# Substitutions in a minibinder against a RelE/ParE family protein

The starting design is a 75-residue minibinder whose strands and loops lie against the strands and neighbouring loops of its target, a RelE/ParE family plasmid stabilization protein from Coprobacillaceae.

Target sequence: MAYKVFLDKEVIYKLDQIDKYCINHYNNYSFGKKLFNQIERVRSTIQYNPRLYPEIRPYHHKIVLSGLGYKLYYIVDDYNSVIVIYRLMKFYERY

Starting design: MSEELRELLKSKGLSVAAQVEGTVYLKDDEGRVVAIVYKKGVRILDPPSGVSYEEFKEALEEVKPKIIKYLEELE

Computed backbone of the complex, before any changes:
């Protein structure tokens, strides 16, 4: 049975901001699409395999999006069969 | 959700990361999911930085009944 995978609205907003930045400053229309596509692949994978990526704290998992310079964080709620992707961070990004 | 509940959460450094089928996922000011509120209770995942588990538990006791009431009204 597949888990329902949700993204925090702030993650969605950050994706949009990254895409706009790459377009406006580098004339790069492909990076934002690559990042979005990779995140969609993660969603498709973890819905069936919630624990595929390392658990860094109880319930919390971290995914390195190799080649893109970003990492993704999510929690797994087995009680409701829900996954929440709550953080998208660039390597070495300060909070 | 009501403005009052949103303001109460904000006063505790909390906001909603997601809401799914009678469950609310709370995040702190750093964006980490720190608690899950179900109809029957609350689960603390990882207290906000600089907040002890007991301090966070007390903060959640204030918000939990209001969140549960909000969820019940949506049924």
């Amino acid at each position: 049975m597949a888990y329902k995978v949700f993204l925090d609205k702030e993650v969605i907003y950050k994706l949009d901001q990254i895409d706009k930045y790459c377009i406006n400053h580098y004339n790069n229309y492909s990076f934002g699409k690559k990042l979005f596509n990779q995140i969609e692949r993660v969603r498709s994978t973890i819905q069936y395999n919630p624990r595929l990526y390392p658990e860094i704290r109880p319930y919390h998992h971290k995914i390195v999006l190799s080649g893109l310079g970003y990492k993704l964080y999510y929690i797994v709620d087995d009680y409701n069969s829900v996954i929440v992707i709550y953080r998208l961070m660039k390597f070495y990004e300060r909070y | 959700m009501s403005e009052e509940l949103r303001e109460l959460l904000k006063s505790k450094g909390l906001s909603v990361a997601a809401q799914v089928e009678g469950t609310v996922y709370l995040k702190d000011d750093e964006g980490r999911v720190v608690a899950i509120v179900y109809k029957k209770g609350v689960r603390i995942l990882d207290p906000p930085s600089g907040v002890s588990y007991e301090e966070f538990k007390e903060a959640l006791e204030e918000v939990k009944p209001k969140i549960i009431k909000y969820l019940e009204e949506l049924e």

At the centre, binder Tyr25 rests on target Ile75, Asp77, Val82 and Val84 and hydrogen-bonds to Asp77 and Asn80. Binder Val33 covers target Ile75 and Tyr86, while binder Glu21, Lys27 and Asp46 form salt bridges. All structures and binding outcomes here are computed predictions, not measurements.

Each variant makes substitutions in the baseline, the best binder design so far, and is compared with it.

## 1. Ala18Arg and Asp29Leu

Binder Ala18, in the first strand, rests on target Val84, while loop residue Asp29 has no steady partner. What happens when they become arginine and leucine?

Result: The variant ranks lower and cannot be placed reliably on the target. Arginine may suit the nonpolar surface poorly, though either substitution could be responsible.

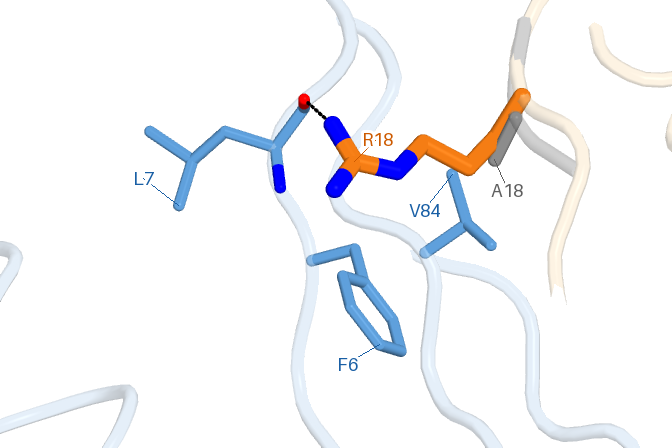
Ala18Arg beside target Phe6, Leu7 and Val84, with the old side chain gray, the new one orange and target residues blue. Only one of the repeated predictions is pictured each time, with dashes for its possible hydrogen bonds; the text follows the consensus of the predictions, so the two can differ.

## 2. Arg32Glu and Arg43Tyr

In the binder's third strand, Arg32 touches target Tyr86 and Arg87, close to the like charges of Arg57 and Arg87. In its fourth, Arg43 leans on target Tyr59. How do glutamate and tyrosine fare?

Result: The pair ranks lower, with no dependable binding arrangement. Reversing a repulsive charge looks sensible, but any benefit may be hidden by the loss of Arg43.

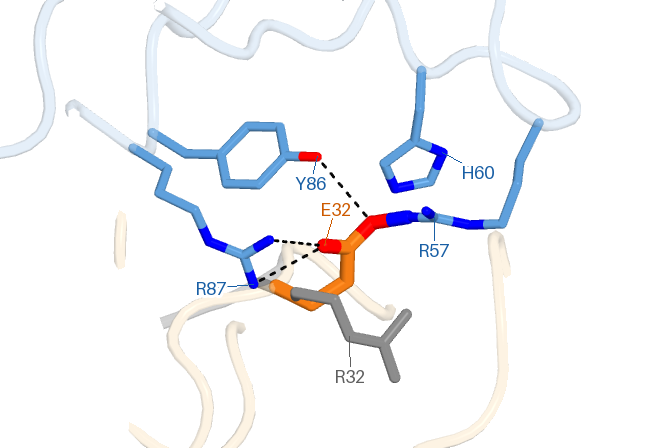
Arg32Glu among target Arg57, His60, Tyr86 and Arg87.

## 3. Arg32Gln

What if binder Arg32, beside those target arginines, becomes neutral glutamine with nothing else changed?

Result: The ranking is about the same, and the baseline stays. Gln32 hydrogen-bonds to target Arg57 and touches His60 and Tyr86. Removing the like charge appears insufficient by itself.

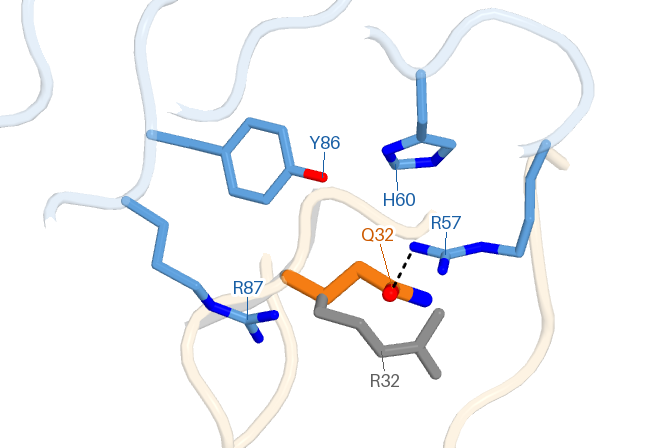
Arg32Gln with target Arg57, His60, Tyr86 and Arg87.

## 4. Arg32Met and Leu45Tyr

Binder Arg32 lies against target Tyr86 and Arg87, and binder Leu45, in a loop, against target Tyr59 and Ile75. What do methionine and tyrosine do here?

Result: This variant ranks lower, and its placement is uncertain. Tyrosine might be too bulky at position 45, but the two effects cannot be separated.

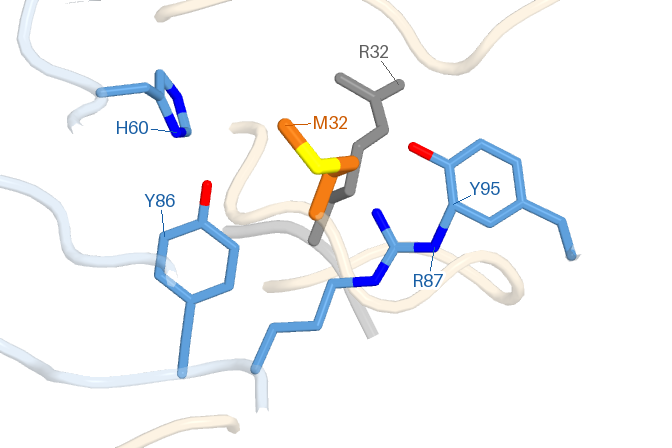
Arg32Met near target His60, Tyr86, Arg87 and Tyr95.

## 5. Gly41Phe

Gly41, in a binder loop, makes no lasting contact with the target. Does an aromatic side chain make a difference?

Result: The variant ranks higher and becomes the baseline. Phe41 settles against target Tyr79, probably burying ring surface that glycine cannot reach.

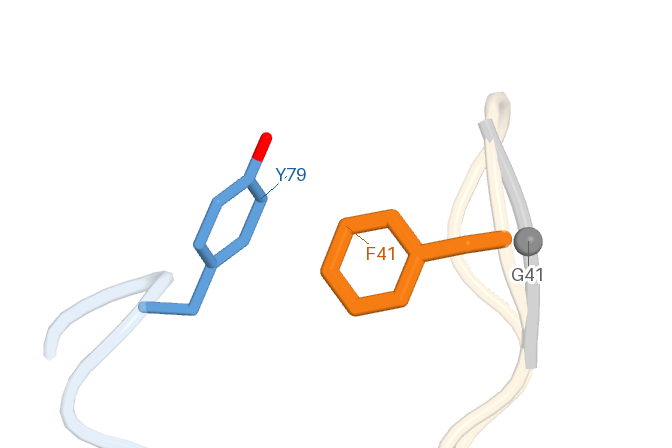
Gly41Phe beside target Tyr79.

## 6. Arg43Gln

Binder Arg43 lies along target Tyr59. How does uncharged glutamine compare?

Result: It ranks far lower, even though Gln43 hydrogen-bonds to target Tyr59. The packing on that ring is lost, suggesting that a long, positive side chain suits the aromatic surface better than a shorter amide.

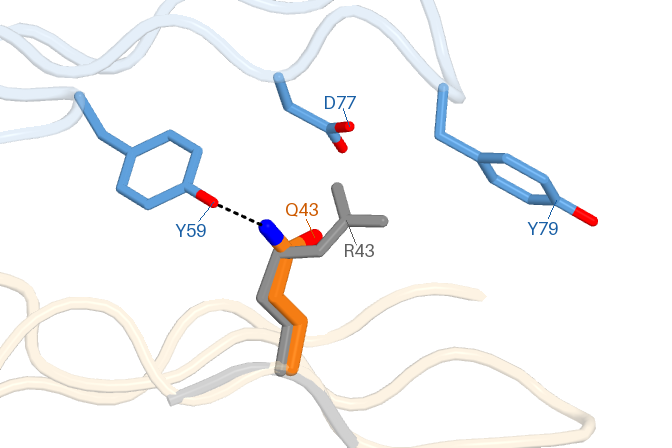
Arg43Gln with target Tyr59, Asp77 and Tyr79.

## 7. Tyr25Asn and Val33Tyr

Binder Tyr25, in the second strand, covers the target's central nonpolar patch. Binder Val33, in the third, touches target Ile75 and Tyr86 and makes a backbone hydrogen bond to His60. What follows from shrinking one and enlarging the other?

Result: The design ranks far lower, and no trustworthy pose emerges. Asparagine may leave a gap while tyrosine crowds its neighbours.

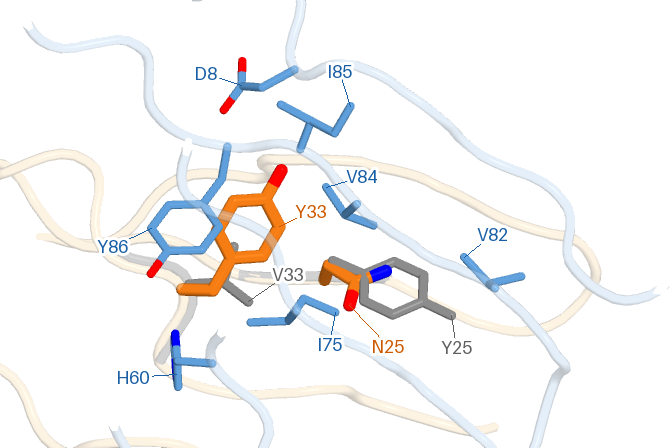
Val33Tyr and Tyr25Asn, laid onto the earlier design's pose, with target Asp8, His60, Ile75, Val82, Val84, Ile85 and Tyr86.

## 8. Phe41Arg and Arg43Ser

Binder Phe41 and Arg43 rest on target Tyr79 and Tyr59, respectively. What if the arginine moves to position 41, leaving serine behind?

Result: This combination ranks far lower, without a settled position on the target. Both substitutions remove side chains favored in earlier variants, so both plausibly contribute.

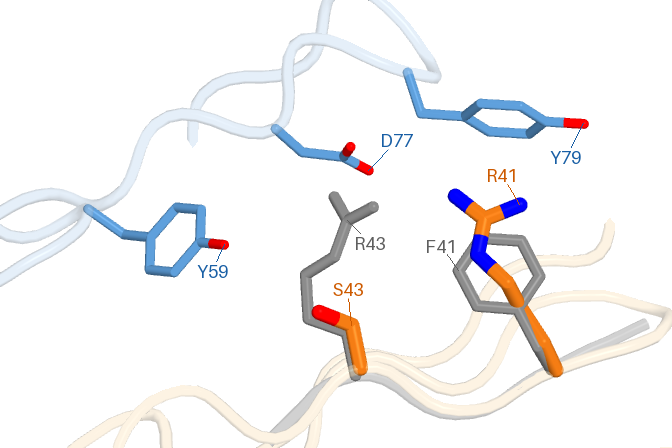
Arg43Ser and Phe41Arg near target Tyr59, Asp77 and Tyr79.

## 9. Ala18Ile and Glu61Lys

Binder Ala18 touches target Val84, while Glu61, in the binder's second helix, has no steady target contact. How do isoleucine and lysine fare?

Result: The pair ranks higher, and both are carried forward. Ile18 reaches target Phe6 as well as Val84. Binder Glu21 gains packing on target Lys4, while binder Lys27 loses its packing on target Asp8. Since Lys61 makes no steady contact, fuller nonpolar packing at 18 is the likelier cause, though it is not tested alone.

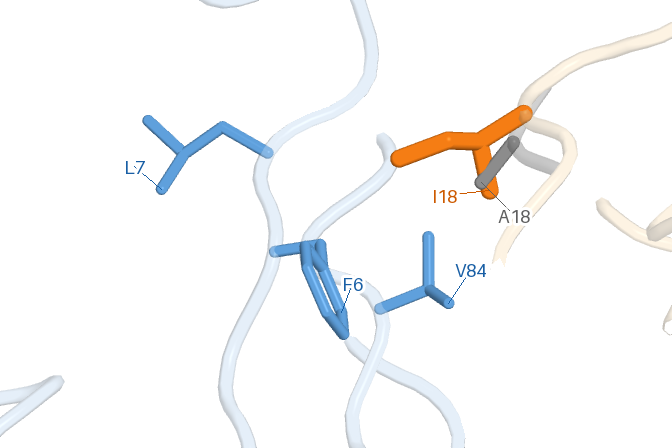
Ala18Ile beside target Phe6, Leu7 and Val84.

## 10. Ala17Tyr and Glu30Asn

Binder Ala17, in the first strand, only grazes target Asp8 and Lys9. Binder Glu30, in a loop, makes a backbone hydrogen bond to target Arg87. What comes of tyrosine and asparagine?

Result: The variant ranks far lower, with no clear way of docking. There may be too little room for a ring at 17, but no contacts are available to confirm this.

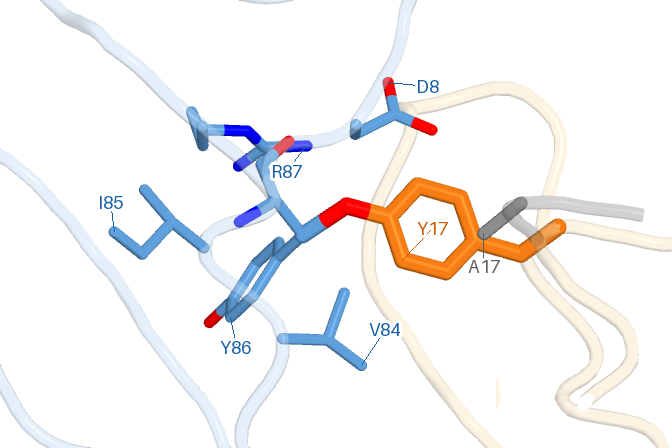
Ala17Tyr with target Asp8, Val84, Ile85, Tyr86 and Arg87.

## 11. Tyr38Phe and Leu45Val

Binder loop residue Tyr38 hydrogen-bonds to target Asp77 and lies against Asp77, Tyr79 and Asn80. Binder Leu45 touches target Tyr59 and Ile75. What does trimming both do?

Result: The trimmed design ranks far lower. Phe38 loses the hydrogen bond and the contact with target Asn80, and Val45 trades target Ile75 for His60. Binder Glu21 and Tyr25 also lose some packing. The missing hydroxyl and the shorter side chain may both matter.

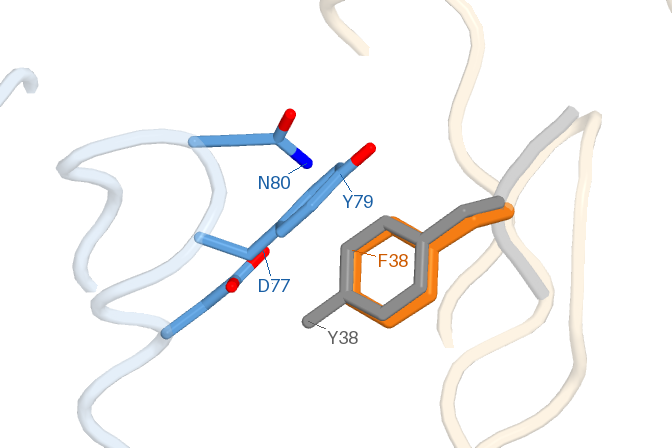
Tyr38Phe beside target Asp77, Tyr79 and Asn80.

## 12. Ile18Gly and Tyr38Arg

Binder Ile18 covers target Phe6 and Val84, and binder Tyr38 bonds to target Asp77. How do glycine and arginine compare?

Result: They rank far lower, and the pose is unresolved. Glycine removes nonpolar surface and may loosen the strand, while arginine may not reproduce the tyrosine's fit despite the nearby acid.

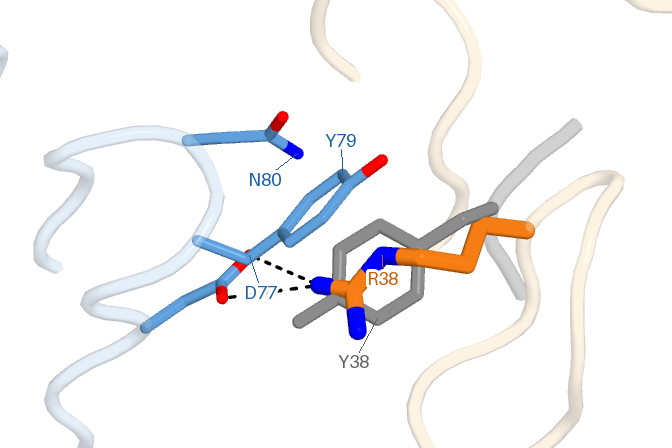
Tyr38Arg near target Asp77, Tyr79 and Asn80.

## 13. Glu30Asp and Tyr38Asp

Binder Glu30 has its backbone hydrogen bond to target Arg87, and binder Tyr38 sits on target Asp77, Tyr79 and Asn80. What if both become aspartate?

Result: The variant ranks lower. Asp30 keeps the backbone bond, but Asp38 merely brushes target Tyr79. Binder Arg43 leaves target Tyr59 for Tyr79 and a salt bridge with Asp77. Losing the tyrosine's contacts is the likelier cost.

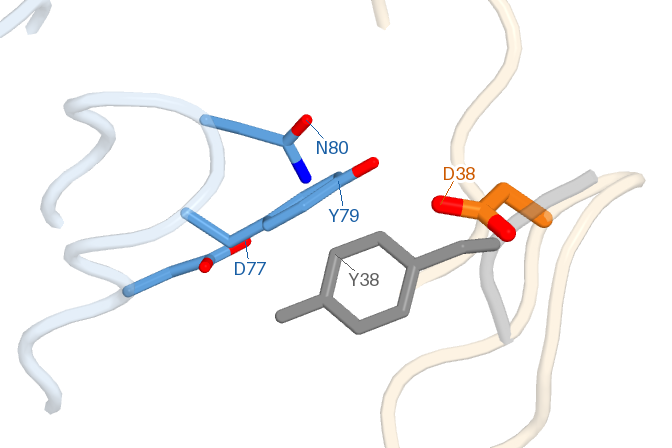
Tyr38Asp with target Asp77, Tyr79 and Asn80.

## 14. Val33Leu and Leu45Ile

Binder Val33 meets target Ile75, Tyr86 and His60, and binder Leu45 meets target Tyr59 and Ile75. Does shape matter when both stay nonpolar?

Result: This pair ranks lower. Leu33 keeps the same partners, but Ile45 exchanges target Ile75 for His60, and binder Glu21 and Tyr25 lose some packing. The echo of Leu45Val suggests that branching near the backbone fits position 45 poorly.

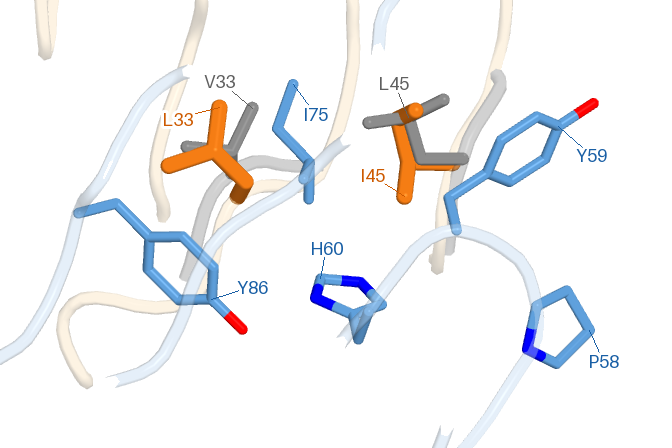
Val33Leu and Leu45Ile among target Pro58, Tyr59, His60, Ile75 and Tyr86.

## 15. Ile18Val and Gly31Arg

Binder Ile18 rests on target Phe6 and Val84, while Gly31, in the binder's third strand, scarcely reaches target Tyr86 and Arg87. What do valine and arginine change?

Result: The variant ranks about level, and neither substitution is kept. Val18 holds the same partners, and Arg31 forms a salt bridge with target Glu10. The bridge may add little, or may offset a small loss in packing.

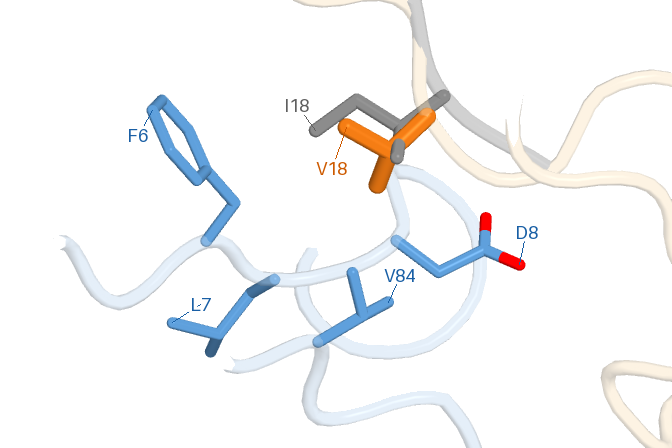
Ile18Val beside target Phe6, Leu7, Asp8 and Val84.

## 16. Arg32Tyr and Arg43Lys

Binder Arg32 still sits near target Arg57, Tyr86 and Arg87, and binder Arg43 on target Tyr59. How do tyrosine and lysine fare?

Result: Together they rank higher and form the new baseline. Tyr32 lies against target Arg57, His60, Tyr86 and Arg87 and hydrogen-bonds to Arg87, while Lys43 stays on target Tyr59. Binder Ile18 gains contact with target Asp8, and binder Lys27 touches target Tyr86 and bonds to its backbone. The ring plausibly replaces repulsion with packing while lysine preserves a useful charge, though neither is tested alone.

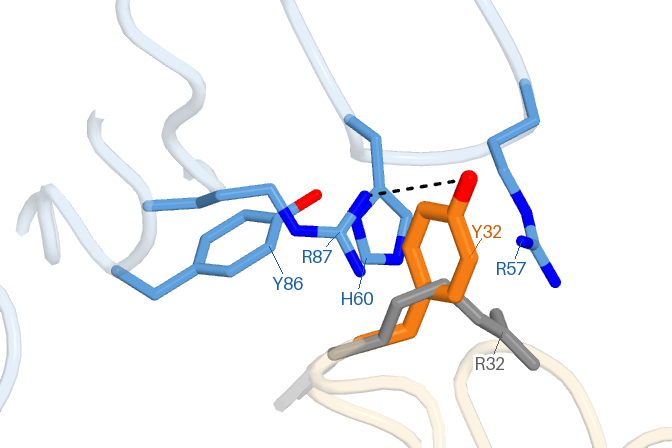
Arg32Tyr among target Arg57, His60, Tyr86 and Arg87.

## 17. Thr23Leu

Binder Thr23, in the second strand, hydrogen-bonds to target Asn80. What happens with nonpolar leucine?

Result: The design ranks far lower. Leu23 touches target Asn80 without bonding, and binder Tyr25 loses its own bond to that residue, though it regains target Val82. Binder Ile18 and Glu21 lose some packing too. Target Asn80 appears to need polar partners.

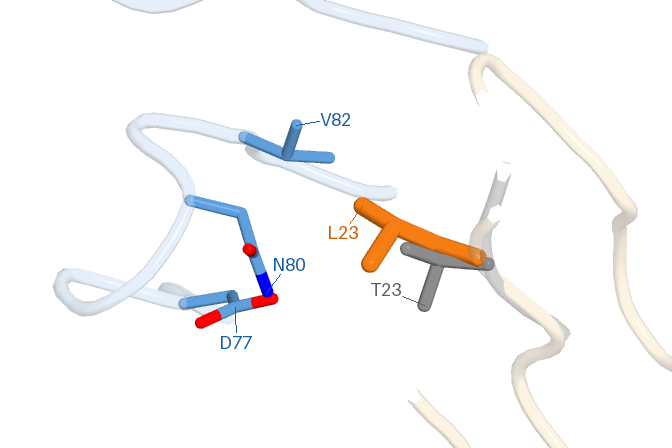
Thr23Leu with target Asp77, Asn80 and Val82.

## 18. Glu21Trp and Glu30Tyr

Binder loop residue Glu21 touches target Phe6 and forms a salt bridge with Lys4. Binder Glu30 makes its backbone bond to target Arg87. What if both turn aromatic?

Result: The variant ranks lower. Trp21 covers target Lys4, Phe6 and Val82, and Tyr30 keeps the backbone bond and adds target Tyr95. The salt bridge is gone, however, as is binder Ile18's contact with target Asp8, and these losses may outweigh the added packing.

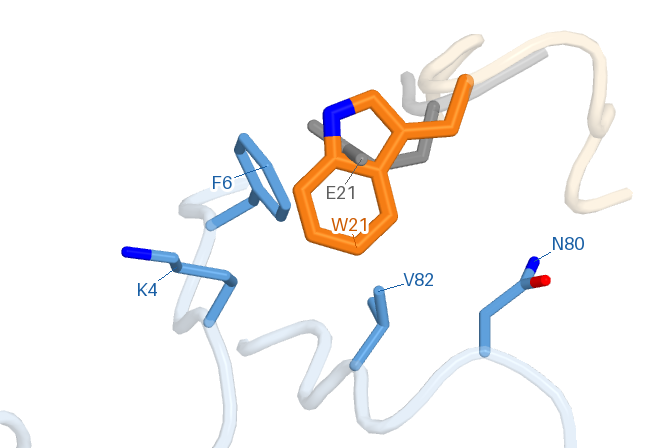
Glu21Trp near target Lys4, Phe6, Asn80 and Val82.

## 19. Lys27Arg

Binder Lys27, in the second strand, forms salt bridges with target Asp8 and Glu10, touches Tyr86 and bonds to its backbone. How does arginine compare?

Result: The ranking hardly moves, so lysine stays. Arg27 keeps the bridges and the hydrogen bond while shifting its packing from target Tyr86 to Glu10. Either positive side chain seems to serve.

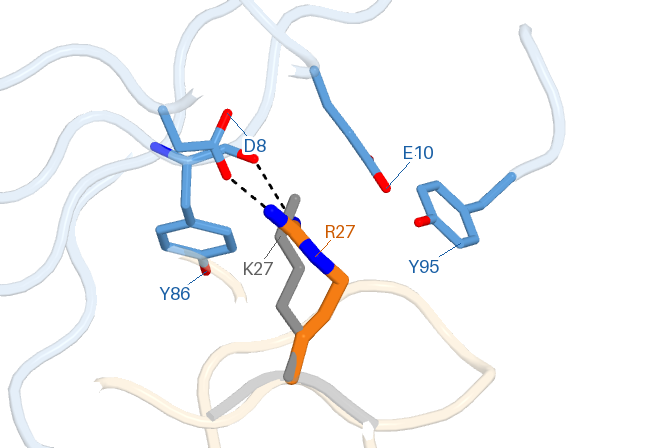
Lys27Arg with target Asp8, Glu10, Tyr86 and Tyr95.

## The final design

The best design is variant 16, which carries Ala18Ile, Arg32Tyr, Gly41Phe, Arg43Lys and Glu61Lys. It ranks far higher than the start, and its interface is predicted with confidence.

Final sequence: MSEELRELLKSKGLSVAIQVEGTVYLKDDEGYVVAIVYKKFVKILDPPSGVSYEEFKEALKEVKPKIIKYLEELE

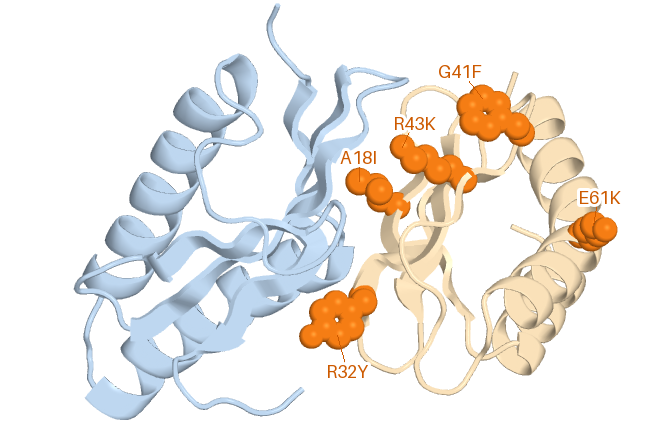
The final complex, with the target pale blue, the binder pale orange and side chains that differ from the start as orange spheres.

## What does this target want from a binder?

The predictions favor fitted nonpolar packing on the target's strands: isoleucine, or perhaps valine, at binder position 18 against target Phe6 and Val84, alongside binder Tyr25, Val33 and Leu45. They also favor aromatic rings at 41, against target Tyr79, and at 32, among target Arg57, His60, Tyr86 and Arg87.

Around that packing, they favor hydroxyl groups on binder Thr23, Tyr25 and Tyr38 to satisfy target Asp77 and Asn80. The preferred charges are glutamate at 21 for target Lys4, lysine or arginine at 27 for target Asp8 and Glu10, and a long positive side chain at 43 for target Tyr59.

The clearest things to avoid, each tested alone, are leucine at 23 and glutamine at 43. Paired substitutions also argue, less directly, against arginine or glycine at 18, a bulky ring at 17, replacing binder Tyr25 or Tyr38, reshaping positions 33 and 45, and trading the salt bridge at 21 for more packing.